Tuning a nanobody against an ethyl tert-butyl ether degradation protein

The target is an ethyl tert-butyl ether degradation protein from Betaproteobacteria.

Target sequence: MEDRVVIKVSVYYPYTPDNRFDFTYYCNEHMPMVKDRLGDACQGIAVDRGISAEAPGSEPLYAAVCHLFFNSVEDFGAAFAPHEKEIMEDIPNYTDIKPVIQISEVLINARRSEHGPFHLHLPDTTA

Starting nanobody, numbered sequentially along the chain: EVQLVESGGGVVQPGGSLRLSCVASRIIDKLSSTAWYRQTPGNQRDWLATILLSGFTLYADSVKGRFTVSRDNAKNTVYLQMNSLRPEDTALYYCRDHKNDYWGQGTLVTVSS

The predicted pose of the binder on its target:
């Protein structure tokens, strides 16, 4: 099987002292809807709650971060476009934070598996 | 069902520029997320660029940096600005809104010396 380019759509919710982020709604209502609408195009989802920034005792830079994985930018665009309005209109139900979005090529995505040593395959970054 | 009309194609020399336009055939039909494709004879259509409802733009690697998709909401028109054209860009160019099920006739771009 040939390697495929995997991209990640990252949705960052910047932290402010007065912000609201309803993780119960987000994880139990919003994200299941998003997964359903994106269908088989979506290869994975990671949702993070911010813990802290670098300085001791500091608040995180982001209250929450969501990462959505796709095989290509085209697959993301095609899957998301029909549902963009519905997905965006649901945002006030869990947050008043305006998200910031970045699309990235995933160069390394390695996790310790239950089946052996943890190895890295280093990508070719000379493109 | 939304019908789209492509225009702005023509003959241009390598290194030249063209701007393609995509409009709905009926003024009442509002464009939303719109994508551009191109096709050469005997091949499948290749995706080039998408502009989402929010205005966020996506590009295929083959055209990134050379092509720019944009939307003028007042004119209900989506544009594809093509710069630094190459002979391999010769193709029939199509636009498609996520709501339409049909391919139009497209607009022909020929890049030749």
């Amino acid at each position: 099987m040939e390697d495929r380019v995997v991209i990640k759509v990252s949705v960052y919710y910047p932290y402010t002292p007065d912000n609201r982020f309803d993780f119960t709604y987000y994880c139990n209502e919003h994200m299941p809807m998003v997964k359903d609408r994106l269908g088989d195009a979506c290869q994975g989802i990671a949702v993070d709650r911010g813990i802290s920034a670098e300085a001791p005792g500091s608040e995180p830079l982001y209250a929450a971060v969501c990462h959505l994985f796709f095989n290509s930018v085209e697959d993301f665009g095609a899957a998301f476009a029909p549902h963009e309005k519905e997905i965006m209109e649901d945002i006030p139900n869990y947050t008043d934070i305006k998200p910031v979005i970045q699309i990235s090529e995933v160069l390394i995505n390695a996790r310790r598996s239950e089946h052996g040593p943890f190895h890295l395959h280093l990508p070719d970054t000379t493109a | 069902e939304v019908q789209l009309v492509e225009s702005g194609g023509g003959v241009v020399q390598p290194g030249g520029s063209l701007r393609l336009s995509c409009v709905a055939s009926r003024i009442i039909d509002k464009l939303s997320s719109t994508a551009w494709y191109r096709q050469t004879p005997g091949n499948q259509r290749d995706w080039l660029a998408t502009i989402l409802l929010s205005g966020f733009t996506l590009y295929a690697d083959s055209v990134k940096g050379r092509f720019t998709v944009s939307r003028d909401n007042a004119k209900n028109t989506v544009y594809l600005q093509m710069n630094s054209l190459r002979p391999e860009d010769t193709a029939l160019y199509y636009c498609r809104d996520h709501k339409n099920d049909y391919w139009g006739q497209g607009t022909l771009v020929t890049v030749s010396s």

All structures and binding changes here are computed predictions, and none has been confirmed by measurement.

Problem: Could mutating the binder's framework residue Leu58 to Arg weaken the interaction with the target?

Solution: Yes, it is predicted to weaken it greatly. Leu58 rests against the target's Val73 and Phe76, and with Arg no reliable binding pose emerges. A charged side chain probably suits this greasy patch poorly, so Leu stays.

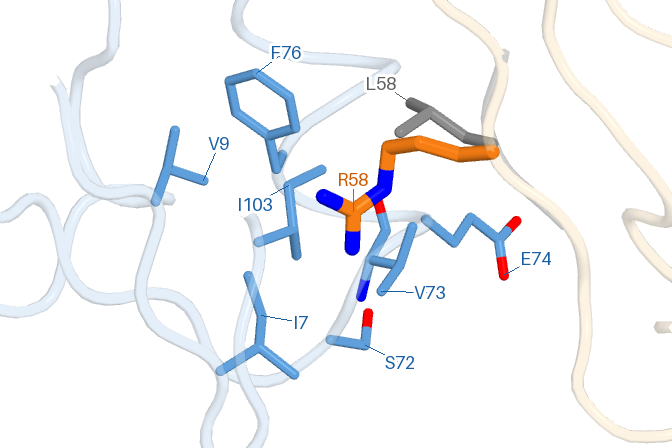
Leu58 to Arg, overlaid on the earlier pose, with the old side chain gray, the new one orange and target residues, including Val73 and Phe76, blue. Each close-up shows one of several predicted models, with close polar atoms joined by dashes; the discussion ignores those that don't recur across predictions.

Problem: Does Leu58 to Tyr weaken or strengthen the binder's grip?

Solution: It sharply weakens the predicted grip. Leucine's fit against target Val73 and Phe76 gives way to an uncertain pose. Tyr is uncharged, so size or shape may matter here too.

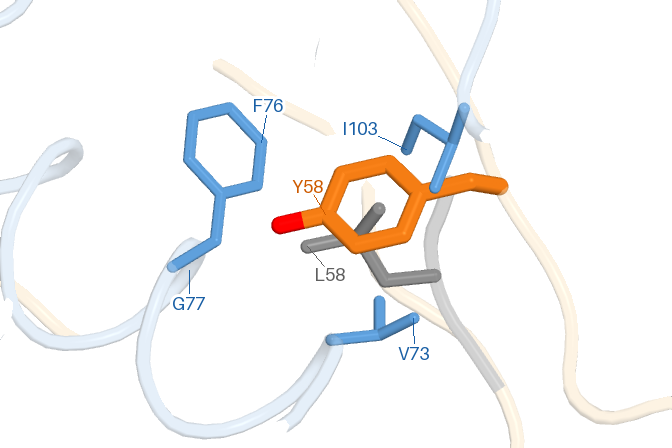
Leu58 to Tyr beside target Val73, Phe76, Gly77 and Ile103.

Problem: What's the verdict on Leu52 to Asn, in the binder's CDR2 loop?

Solution: Unfavorable, with much weaker predicted binding. Leu52 lies against Phe80 and Ala81 on a target helix, while the Asn variant cannot be placed with confidence. Asn is similar in size but polar, which suggests that this contact depends on hydrophobicity.

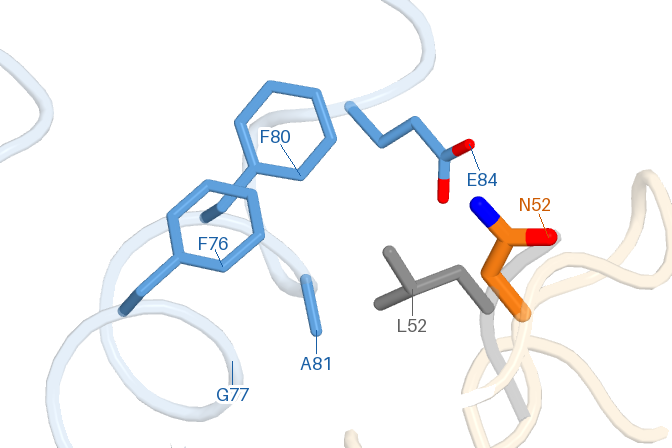
Leu52 to Asn, overlaid on the earlier pose near target Phe80 and Ala81.

Problem: Does Ser33 to Gly, in the binder's CDR1, compromise recognition of the target?

Solution: No, predicted recognition improves, and this becomes the best design so far. Ser33 sits against target Ala81, which Gly only grazes. Elsewhere, binder Tyr37 gains a hydrogen bond to target Glu74, and binder His98 gains contact with target Ala78. Removing the side chain may let the helix settle closer. Gly33 is carried forward.

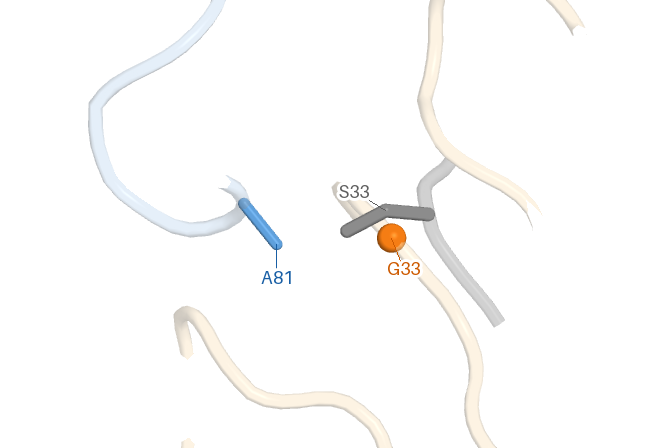
Ser33 to Gly beside target Ala81.

Problem: Does the binder mutation Leu52 to His compromise binding relative to the best design so far?

Solution: Yes, severely, according to the prediction. Where Leu meets target Phe80 and Ala81, His yields no dependable pose. Its ring nitrogens probably find these nonpolar neighbors a poor substitute for water.

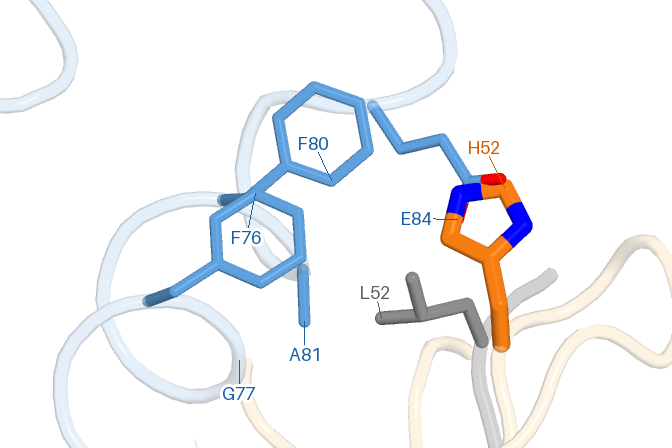
Leu52 to His, overlaid on the earlier pose near target Phe80 and Ala81.

Problem: With Gly33 now in the binder, could Leu58 to Tyr weaken the interaction?

Solution: Yes, it is expected to be far weaker. This time Tyr keeps leucine's contacts with target Val73 and Phe76, reaches Gly77 and Ile103, and hydrogen bonds to the Gly77 backbone. These contacts do not explain the loss, and they show that touching more of the target need not help.

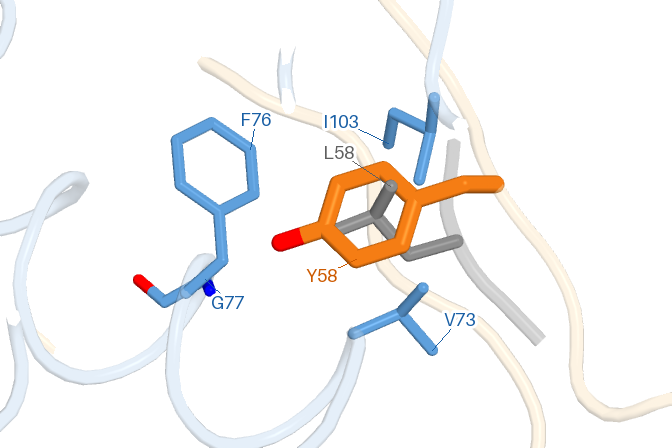
Leu58 to Tyr among target Val73, Phe76, Gly77 and Ile103.

Problem: Does Lys99 to Ala, in the binder's CDR3, loosen or tighten its grip?

Solution: Neither, the predicted grip is essentially unchanged. Lys99 leans on target Pro82, which Ala hardly reaches, and binder His98 also loses contact with target Ala81. Those contacts seem to contribute little, but with no gain, Lys stays.

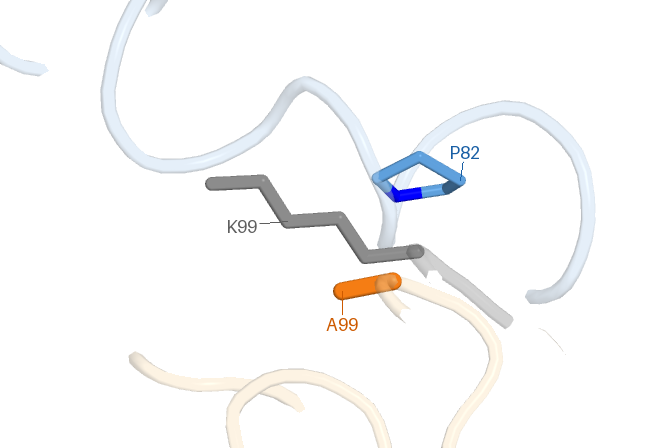
Lys99 to Ala beside target Pro82.

Problem: What's the verdict on Gly33 to Tyr in the binder's CDR1?

Solution: Unfavorable, with far weaker computed binding. Gly only brushes target Ala81, whereas Tyr presses on Ala81 and Pro82, and binder His98 loses its Ala81 contact. With Gly ahead of both Ser and Tyr, the likely lesson is that bulk here holds the target away.

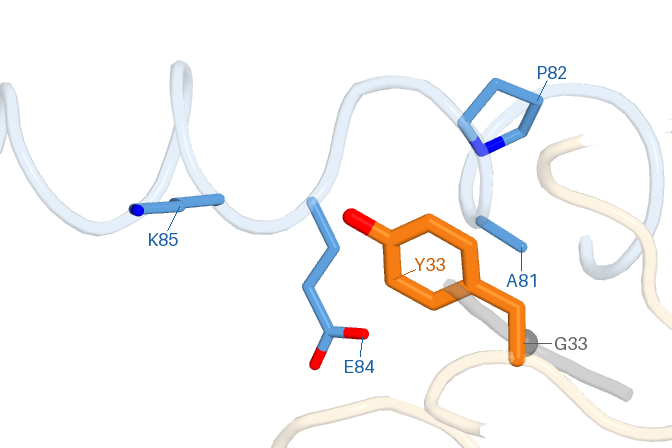
Gly33 to Tyr with target Ala81, Pro82, Glu84 and Lys85.

Problem: Does Leu53 to Val, in the binder's CDR2, compromise recognition?

Solution: No, predicted recognition is about the same. Both residues hydrogen bond through their backbone to target Glu84, which may be why a shorter side chain makes little difference. Leu is kept.

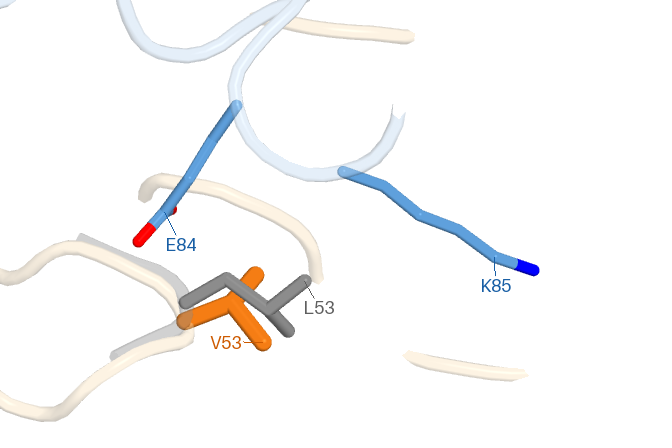
Leu53 to Val beside target Glu84 and Lys85.

Problem: Does Ser32 to Gly, in the binder's CDR1, compromise binding relative to the best design so far?

Solution: No, it roughly matches it in the prediction. Ser32 only skims target Ala81 and Pro82, and Gly makes no lasting contact, so there seems to be little to lose. Ser stays.

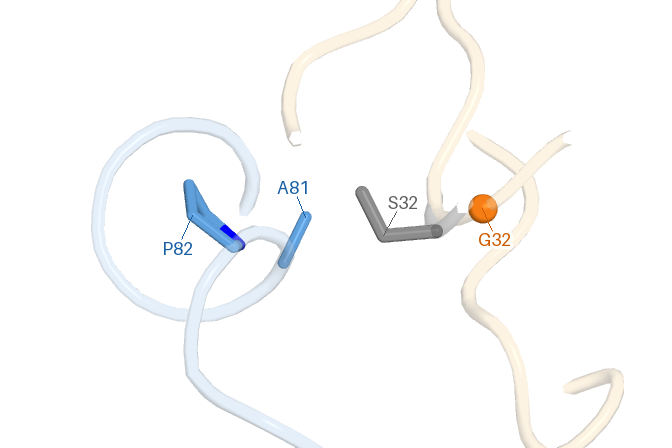
Ser32 to Gly near target Ala81 and Pro82.

Problem: Could Leu58 to Lys, in the binder's framework, weaken the interaction?

Solution: Yes, a large loss is predicted. Leucine's packing against target Val73 and Phe76 is replaced by no convincing pose. As with Arg, the cost of burying a charge is a plausible cause.

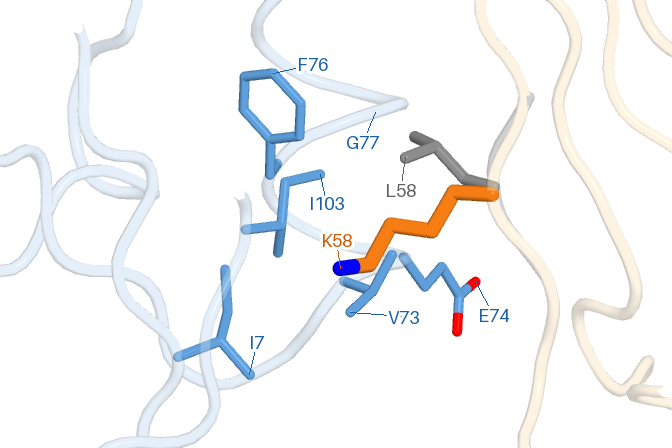
Leu58 to Lys, overlaid on the earlier pose near target Val73 and Phe76.

Problem: Does His98 to Trp, in the binder's CDR3, weaken or strengthen its hold?

Solution: Neither, the modelled hold is much the same. His98 touches target Ala78, Ala81 and Pro82, while Trp keeps only Ala81. Its greater hydrophobicity may offset a less complete fit. The mutation is not kept.

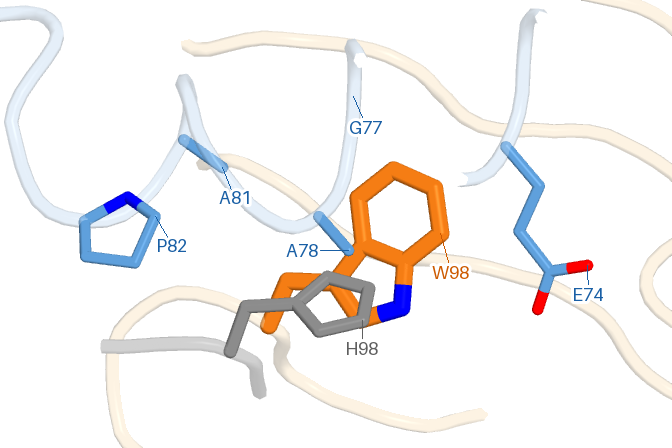
His98 to Trp with target Ala78, Ala81 and Pro82.

Problem: What's the verdict on Phe56 to Ser in the binder's CDR2?

Solution: Neutral, with predicted binding about unchanged. Phe56 lies against Ile103 on a target strand, and Ser has no consistent contact. The ring apparently adds little, though it stays in the design.

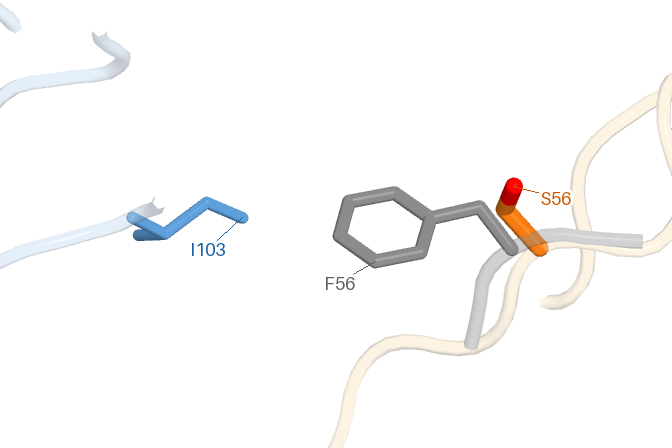
Phe56 to Ser beside target Ile103.

Problem: Does the binder mutation Leu52 to Tyr compromise recognition?

Solution: Yes, predicted recognition suffers badly. Leu nestles against target Phe80 and Ala81, but the Tyr variant has no trustworthy pose. Either the ring's bulk or its polar hydroxyl could be responsible, and this trial alone cannot separate them.

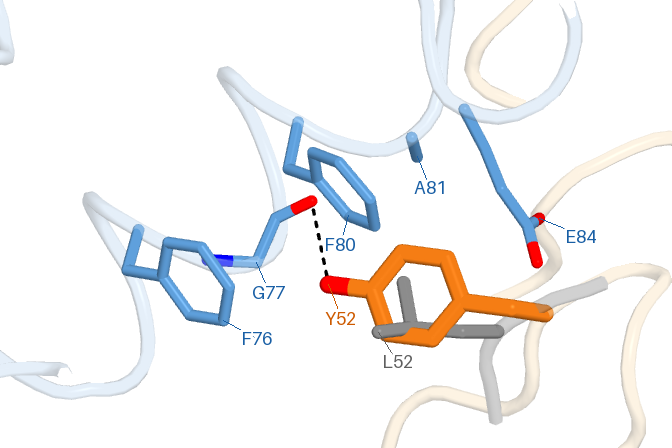
Leu52 to Tyr, overlaid on the earlier pose near target Phe80 and Ala81.

Problem: Does Leu52 to Phe in the binder compromise binding relative to the best design so far?

Solution: No, the two are predicted to bind about equally. Phe retains target Phe80 and Ala81 and adds Phe76, Gly77 and Glu84. A ring can therefore fit, which points to the hydroxyl as tyrosine's likely problem. The wider contact brings no clear gain, so Leu stays.

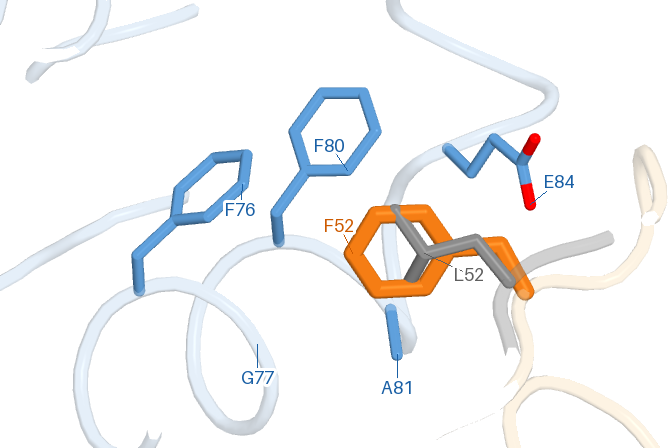
Leu52 to Phe among target Phe76, Gly77, Phe80, Ala81 and Glu84.

Problem: Could His98 to Phe, in the binder's CDR3, weaken the interaction?

Solution: Unlikely; it is predicted to strengthen it, and the mutation is kept. Phe covers the same target residues as His, namely Ala78, Ala81 and Pro82, although binder Tyr37 loses its hydrogen bond to target Glu74. A nonpolar ring probably suits these small hydrophobic residues better than His does, while fitting more neatly than Trp.

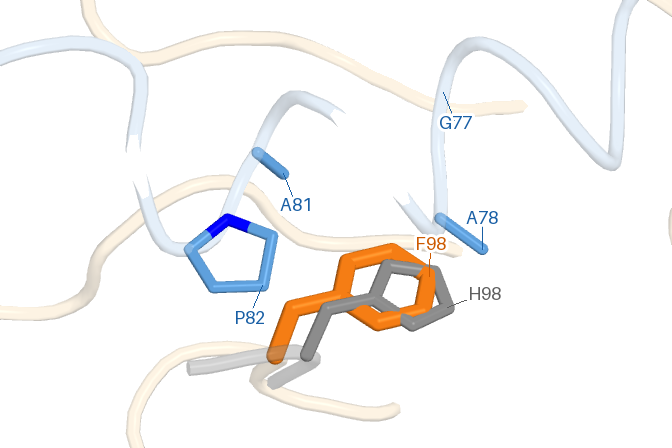
His98 to Phe with target Gly77, Ala78, Ala81 and Pro82.

The best design overall combines Ser33 to Gly with His98 to Phe. It is predicted to bind better than the starting nanobody, with moderate confidence in the modelled interface.

Final sequence: EVQLVESGGGVVQPGGSLRLSCVASRIIDKLSGTAWYRQTPGNQRDWLATILLSGFTLYADSVKGRFTVSRDNAKNTVYLQMNSLRPEDTALYYCRDFKNDYWGQGTLVTVSS

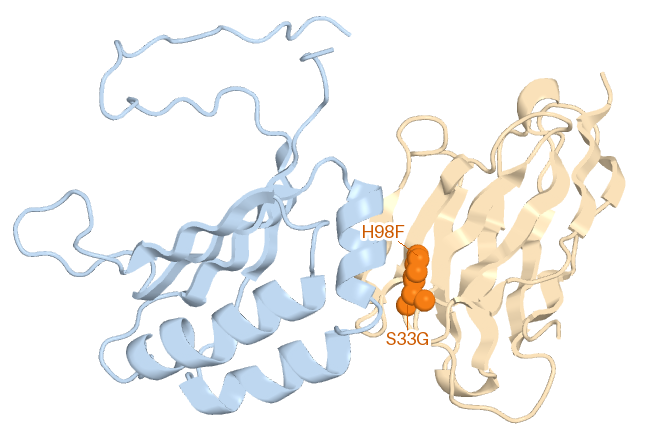
The whole final complex, with the target pale blue, the binder pale orange and the changed positions, Gly33 and Phe98, as orange spheres.

The predictions favor a binder that meets this target's helical face with well-sized nonpolar side chains. Binder position 58 does best with Leu against target Val73 and Phe76, position 52 with Leu or Phe against Phe80 and Ala81, and position 98 with Phe over Ala78, Ala81 and Pro82. Position 33 favors Gly, apparently to leave room.

Binder Trp47 also rests on target Val73 and Glu74, and binder Ser54 and the Leu53 backbone hydrogen bond to target Glu84, though no trial tests removing these contacts. Binder positions 32, 53, 56 and 99 each tolerate the smaller residue tried there. The predictions argue against positive charge or Tyr at 58, polar groups at 52 and a bulky side chain at 33.